# Substitutions in a minibinder against an McjB-domain protein

The target is a Bacillales protein containing the C-terminal domain of the microcin J25-processing protein McjB; the sequence studied may represent just one domain. Its binding site spans several strands and their neighboring helices, with hydrophobic patches bordered by charged residues. Nothing here has been assayed: all structures and effects on binding are a model's predictions.

Target sequence: MLRKIKNLLAMNNRMKLYLLEALLYLGWARILKARQFAKVAPTLGIEREETSHEHHETTERTLGYVSRSVRTMAKHTPWESKCMVMAMAAMKMLERRGIESTLYLGTAKDHTGKMIAHAWLRSGPYYITGYEEMNKFITVNTFANKLSVRGEASKMRQTS

Starting minibinder, 76 residues: NEKDKLTEEELELQELNVKAIWDGTLGSGFTKDEYKKILKLLDRLAKIQERKKKRQPKVKPPKLSPEEDKMFEENF

The two are predicted to dock like this:
């Protein structure tokens, strides 16, 4: 307790703001998780699509801060912050910053034959949350958050 | 890529699977027929995704400075 308070005071303001934001979006995502999927699905993005894997150096540090803050804060919430909640929180933090992402849902069988699930988030070439175990899972759906407000700019970037 | 398209039945099974993931009823919420069909879908998806993995190599998560990473890891 006291050591954590001292360390928090030593953090720079950017880290503190990202951690606070992560806490709030983890809570928001946990509340949404209690809702019916059909009502939440539109907020996740375009079903069965993926955003670009293109690298954008200017967003790299932001992706790092979002990834670390969500992953760190999820360990300390008073509610259970599972992989889905973490991916949704990170997705929203990126959306707020104008950064596209893709949410992945996967299914696998564990060593007992039980079906298990996982969720992870990608932005560009980087995996933001849930990447440690994603290789164990078969992707069963994706949701591309292409930021509809920026659709015209996105179309120009995606011109083939 | 035509081989990689899902049938209408497979799309319905995909939606069922996703809803079960969300609801926490994966496996246990399926009839035996649904379970068998979802296993077949998973096998097909695994083969499709094996080919795609060869085309899109994974990139590690973005790193922060060692000091920043340490601060997140040790202090909170």
């Amino acid at each position: 307790m006291l050591r954590k308070i001292k360390n928090l005071l030593a953090m720079n303001n950017r880290m503190k703001l990202y951690l606070l934001e992560a806490l709030l979006y983890l809570g928001w995502a946990r509340i949404l998780k209690a809702r019916q999927f059909a009502k939440v699905a539109p907020t996740l993005g375009i079903e069965r699509e993926e955003t670009s894997h293109e690298h954008h150096e200017t967003t790299e540090r932001t992706l790092g801060y979002v990834s670390r803050s969500v992953r760190t804060m999820a360990k300390h919430t008073p509610w259970e912050s599972k992989c889905m909640v973490m991916a949704m929180a990170a997705m929203k933090m990126l959306e707020r910053r104008g950064i596209e992402s893709t949410l992945y849902l996967g299914t696998a069988k564990d060593h007992t034959g039980k079906m298990i699930a996982h969720a992870w988030l990608r932005s560009g070439p980087y995996y933001i949350t849930g990447y440690e175990e994603m290789n164990k899972f078969i992707t069963v759906n994706t949701f591309a958050n292409k930021l509809s407000v920026r659709g015209e700019a996105s179309k120009m970037r995606q011109t083939s | 890529n035509e081989k990689d398209k899902l049938t209408e039945e497979e799309l319905e099974l995909q939606e069922l699977n996703v809803k079960a993931i969300w609801d926490g009823t994966l496996g246990s919420g399926f009839t035996k027929d649904e379970y068998k069909k979802i296993l077949k879908l998973l096998d097909r998806l695994a083969k499709i995704q094996e080919r795609k993995k060869k085309r899109q190599p994974k990139v590690k998560p973005p790193k922060l400075s060692p000091e920043e990473d340490k601060m997140f890891e040790e202090n909170f």

The binder's first two helices lie against the target's strands, and a long loop leads to a third helix on the target's helical face. Each mutant carries one substitution in the current lead, the best binder design so far.

## Tyrosine in place of Phe72

Tyrosine in place of Phe72, within the binder's third helix, has a neutral predicted influence on binding. Both rings rest against target Met15, Leu19 and Arg68. Tyrosine, with its added hydroxyl, hydrogen-bonds to target Ser69 and exchanges contact with target Tyr65 for Thr72. Binder Val59 and Phe76 also lose some packing, so gains and losses may cancel. The starting design remains the current lead.

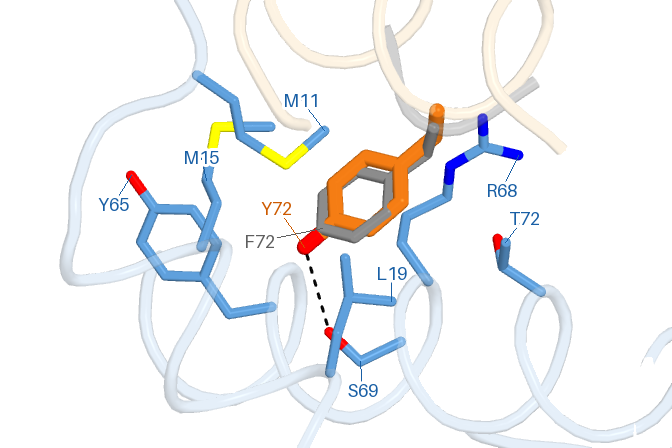
Tyrosine (orange) in place of binder Phe72 (gray), with target residues including Met15, Leu19 and Ser69 in blue. Only one of the repeated predictions is pictured each time, with dashes for its possible hydrogen bonds; some don't hold up in repeat predictions, and the text doesn't count them.

## Tyrosine in place of Gln14

Given tyrosine in place of Gln14, in the first helix, the model expects greatly diminished binding. Glutamine lies against target Arg48, Val140 and Asn141, hydrogen-bonding to the arginine and to the valine's backbone. Tyrosine preserves all of this except the bond to Arg48, while binder Trp22 and Leu45 lose contact with target Leu32 and Val140, respectively. These changes hardly explain so large a penalty; the bulky, rigid ring may disturb how the helix sits. The substitution is discarded.

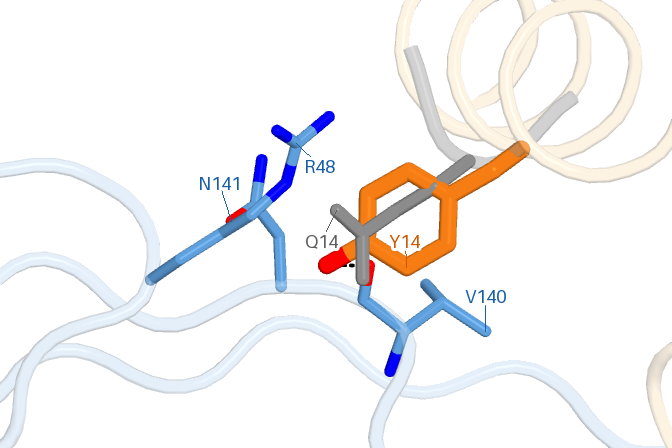
Tyrosine in place of binder Gln14, beside target Arg48, Val140 and Asn141.

## Methionine in place of Trp22

With methionine in place of Trp22, also in the first helix, the interface is predicted to become weaker. Tryptophan spreads across target Leu32, Lys33, Phe37, Val40, Met84 and Met88. It hydrogen-bonds to the backbone of target Arg35, and its own backbone bonds to target Lys33. Methionine reaches only Phe37, Val40 and Met84 of this set and makes neither bond. A slender chain apparently cannot replace the broad indole, and tryptophan stays.

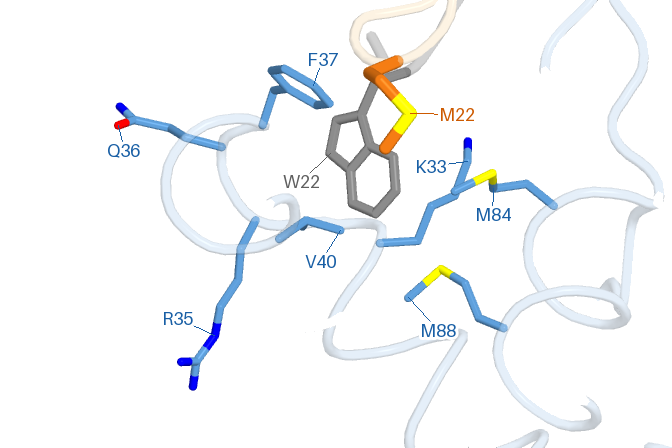
Methionine in place of binder Trp22, among target Lys33, Arg35, Phe37, Val40, Met84 and Met88.

## Threonine in place of Val18

In silico, threonine in place of Val18 should raise affinity for the target. This first-helix valine touches target Phe37, Leu105 and Asn141. Threonine has a similar branched shape, with a hydroxyl replacing one methyl group. It keeps the contact with target Phe37, reaches target Phe143 and hydrogen-bonds to target Asn141, while binder Ile21 takes over the contact with target Leu105. The benefit plausibly comes from giving the asparagine a polar partner without adding bulk. This mutant becomes the current lead.

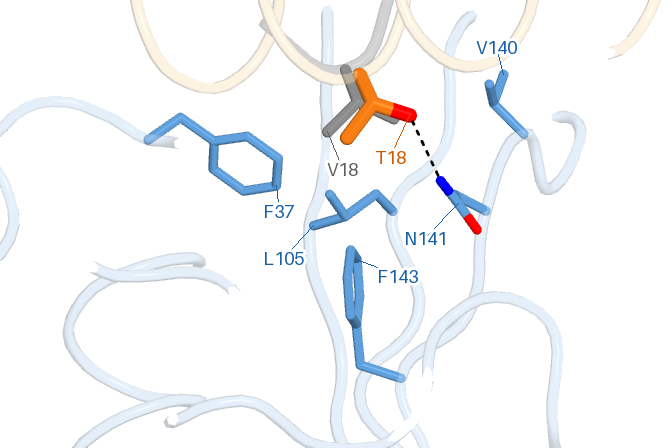
Threonine in place of binder Val18, with target Phe37, Leu105, Asn141 and Phe143.

## Tyrosine in place of Phe72, revisited

Introduced into the lead that now carries Thr18, tyrosine in place of Phe72 again has a neutral influence on computed binding. As before, it hydrogen-bonds to target Ser69 and trades target Tyr65 for Thr72. The bond may only repay the cost of taking the hydroxyl out of water. Phenylalanine is retained.

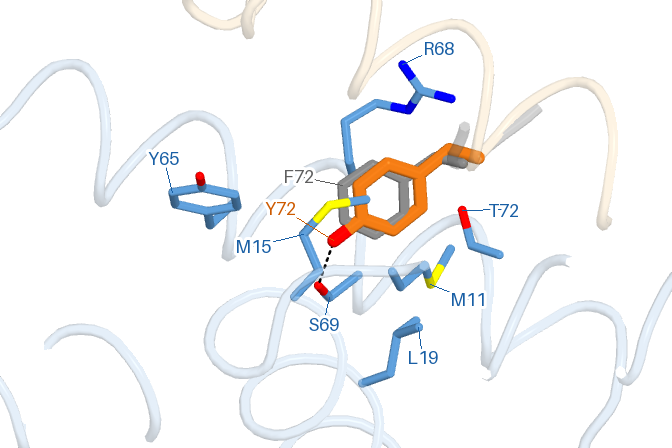
Tyrosine in place of binder Phe72, near target Tyr65, Ser69 and Thr72.

## Methionine in place of Leu64

Given methionine in place of Leu64, in the long loop, the model expects unaltered binding. Either side chain covers target Gly64, Tyr65 and Arg68, although in the mutant binder Phe72 loses touch with target Ser69. These similarly sized hydrophobic residues seem interchangeable here, and the lead is unchanged.

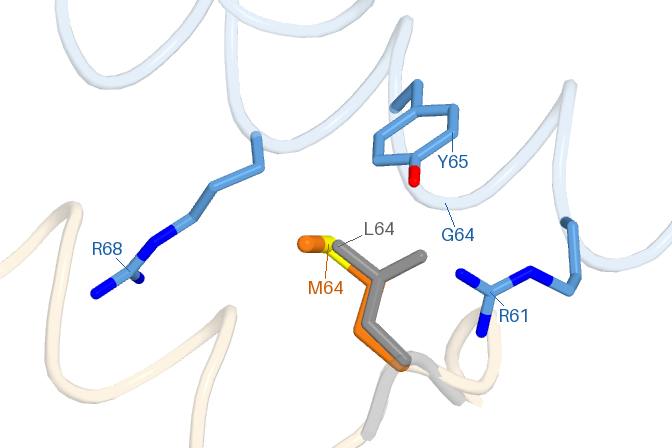
Methionine in place of binder Leu64, with target Arg61, Gly64, Tyr65 and Arg68.

## Methionine in place of Phe72

With methionine in place of Phe72, the modelled interface becomes neither stronger nor weaker. Methionine gives up target Tyr65 and Ser69 but still meets target Met15, Leu19 and Arg68. This suggests that nonpolar contact with the latter group matters more than aromatic character. The substitution is not carried forward.

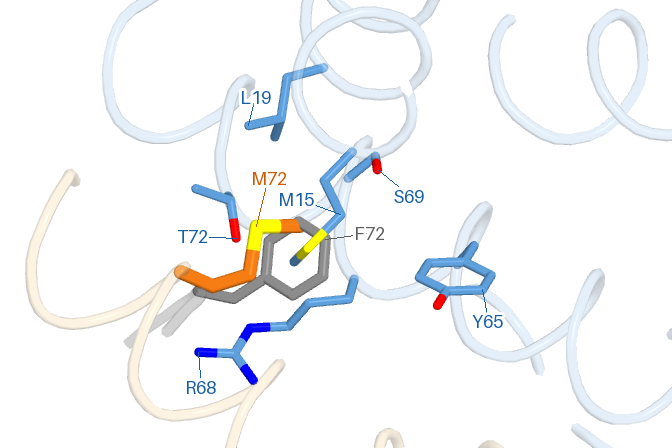
Methionine in place of binder Phe72, beside target Met15, Leu19 and Arg68.

## Valine in place of Ile38

In silico, valine in place of Ile38, in the second helix, should not alter affinity. Valine is one carbon smaller, yet it touches target Met115 as isoleucine does, so the extra carbon appears dispensable. The current lead keeps isoleucine.

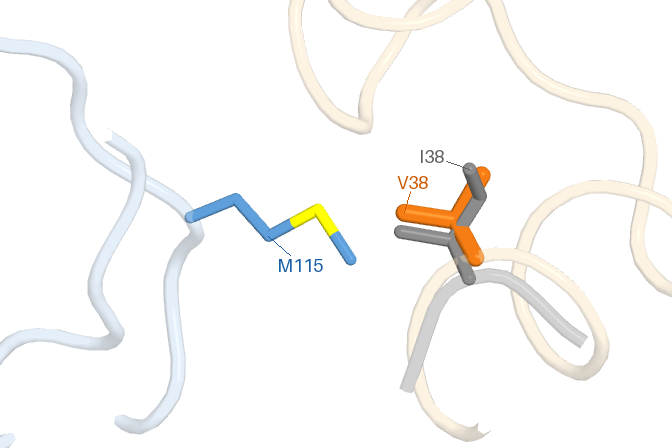
Valine in place of binder Ile38, next to target Met115.

## Methionine in place of Gln14

Methionine in place of Gln14 is predicted to have a neutral influence on binding. It lies against target Arg48 and Asn141 but forfeits glutamine's hydrogen bonds. Elsewhere, binder Tyr35 gains a bond to the backbone of target Gly113, which may compensate. Since the bond to target Arg48 can be lost without evident cost, tyrosine's penalty at this position more likely reflects its shape. The lead stands.

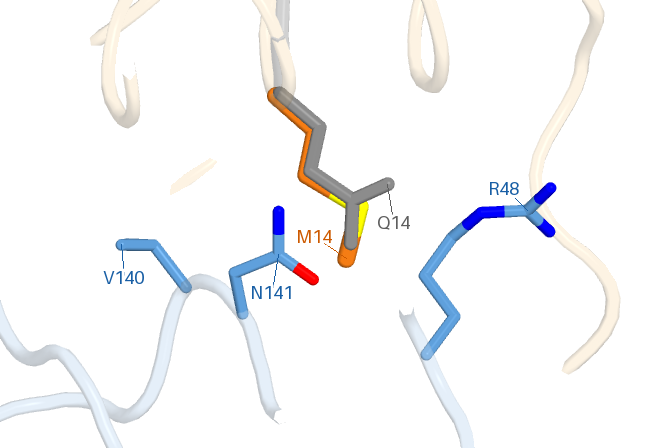
Methionine in place of binder Gln14, with target Arg48, Val140 and Asn141.

## Glutamine in place of Glu74

Given glutamine in place of Glu74, in the third helix, binding is expected to be unaltered. Glutamate only grazes target Asn7, and glutamine has no lasting partner on the target. The charge probably contributes little at so peripheral a position, and the mutant is set aside.

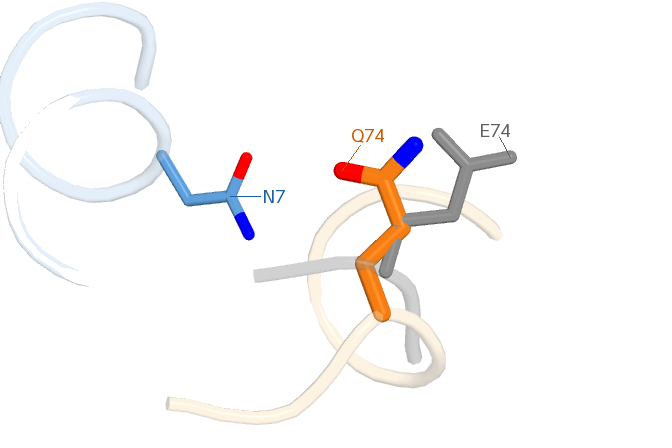
Glutamine in place of binder Glu74, near target Asn7.

## Phenylalanine in place of Val59

With phenylalanine in place of Val59, in the long loop, the predicted interface is about as strong as before. In the current lead, valine contacts target Tyr127 and Met134, and the larger ring adds target Tyr131. Extra aromatic contact may be worth little on a potentially mobile loop, although the contacts alone do not establish why. Valine stays.

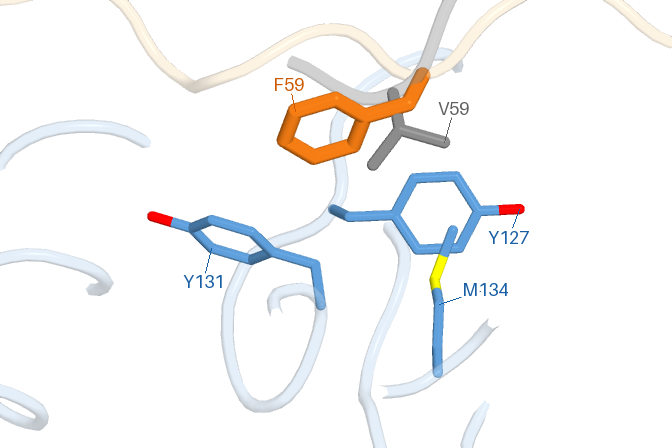
Phenylalanine in place of binder Val59, with target Tyr127, Tyr131 and Met134.

## Serine in place of Gln14

In silico, serine in place of Gln14 should leave affinity about the same. Serine loses glutamine's packing but preserves the hydrogen bonds to target Arg48 and the backbone of target Val140. Binder Leu45 meanwhile gains contact with target Ile138 and Val140. The position thus seems to accept small or flexible residues, and the lead is unchanged.

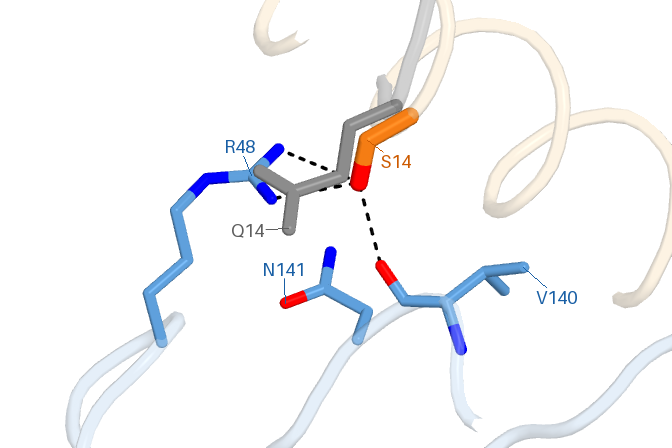
Serine in place of binder Gln14, beside target Arg48, Val140 and Asn141.

## Methionine in place of Phe76

Methionine in place of Phe76, at the binder's C-terminus, has a neutral influence on modelled binding. It keeps contact with target Thr72 and His76 and adds target Met73, but loses target Leu8, Met11 and Leu19, along with the hydrogen bond from its backbone to the histidine. The contacts do not explain why these losses cost so little; the chain end may be loosely held. Phenylalanine is retained.

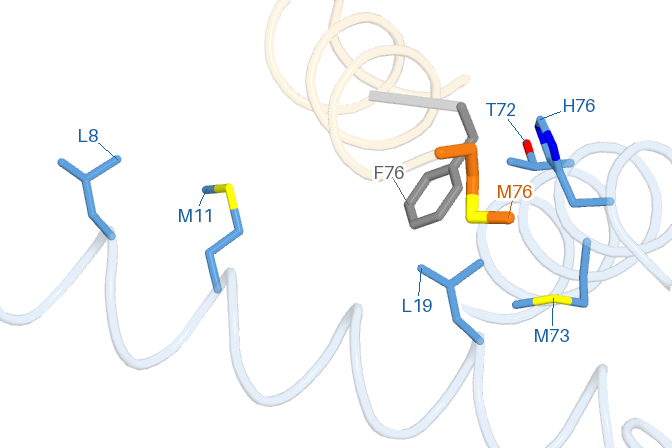
Methionine in place of binder Phe76, among target Leu8, Leu19, Thr72, Met73 and His76.

## Tryptophan in place of Phe72

Given tryptophan in place of Phe72, the model expects essentially unaltered binding. The indole adds target Met11 and Thr72 but leaves target Tyr65, and the backbone of binder Asp69 loses its hydrogen bond to target Arg68. Every residue tried here touches target Met15, Leu19 and Arg68, which may explain their equivalence. The lead stands.

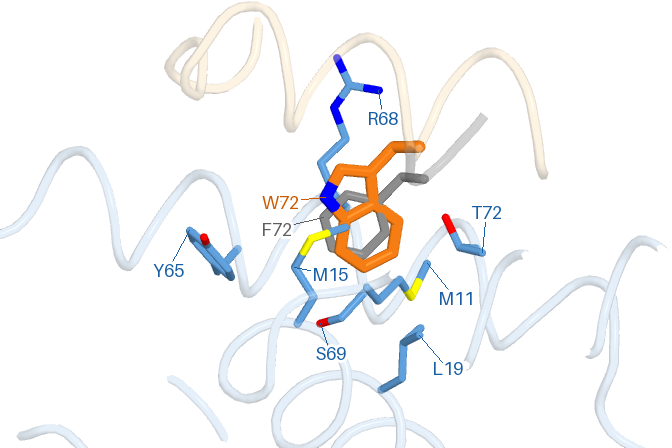
Tryptophan in place of binder Phe72, with target Met11, Met15, Leu19 and Arg68.

## Asparagine in place of Gln49

With asparagine in place of Gln49, in the second helix, the interface is predicted to become stronger. Both amides rest against target Thr139 and hydrogen-bond to its backbone, so the differences lie elsewhere. Binder Leu45 gains contact with target Val140, binder Lys60 forms a backbone-to-backbone hydrogen bond with target Pro125, and the backbone of binder Lys63 bonds to target Glu60. The shorter side chain may let the helix and following loop settle closer. This mutant, which retains Thr18, becomes the current lead.

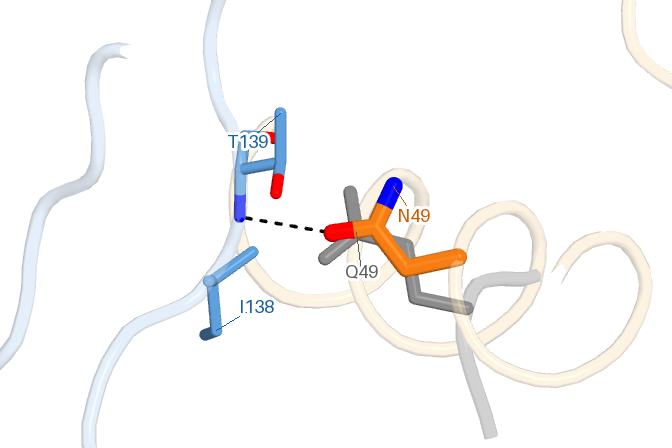
Asparagine in place of binder Gln49, beside target Ile138 and Thr139.

## Alanine in place of Asn17

In silico, alanine in place of Asn17, in the first helix, should not alter affinity. Asparagine hydrogen-bonds to target Thr107 and rests on target Val140, whereas alanine merely brushes the valine. Binder Leu26, Phe30 and Leu39 also lose some packing. A new contact between binder Ile21 and target Val140 may partly compensate, but the hydrogen bond appears nonessential. The substitution is not adopted.

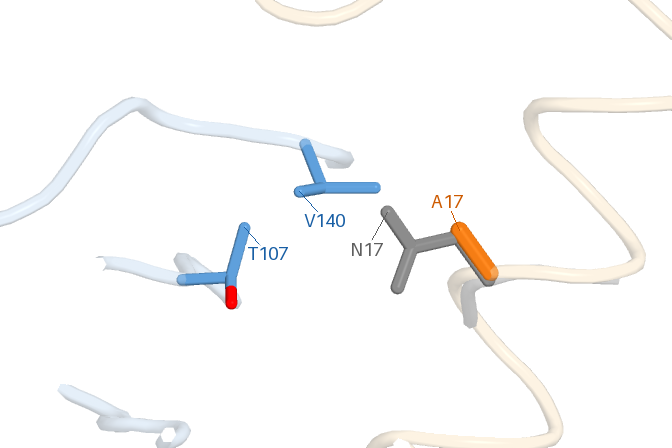
Alanine in place of binder Asn17, with target Thr107 and Val140.

## The resulting design

The best design overall carries threonine in place of Val18 and asparagine in place of Gln49. Its predicted binding is far better than that of the starting design, and its interface is modelled with confidence.

Final sequence: NEKDKLTEEELELQELNTKAIWDGTLGSGFTKDEYKKILKLLDRLAKINERKKKRQPKVKPPKLSPEEDKMFEENF

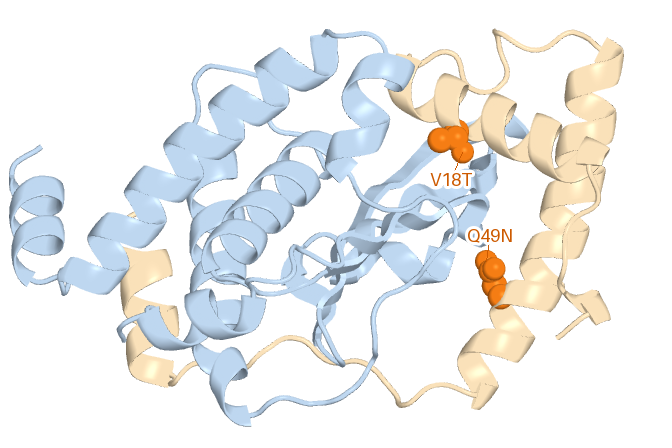
The final complex, with the target in pale blue, the binder in pale orange and binder Thr18 and Asn49 as orange spheres.

## What the target asks of a binder

In the binder's first helix, the predictions favor tryptophan at position 22, covering the hydrophobic patch around target Phe37, Val40 and Met84, and threonine at position 18, offering a compact hydrogen-bonding partner to target Asn141. In the second helix, they favor the shorter amide at position 49, against the backbone of target Thr139.

The binder's long loop and C-terminal region appear more permissive. Positions 59, 64, 72 and 76 accept the largely hydrophobic alternatives tried, with no computed gain from larger rings at 59 or 72. Binder position 14 tolerates glutamine, methionine or serine. The predictions argue against replacing the indole at position 22 with a slimmer chain and, most strongly, against a bulky ring such as tyrosine at position 14.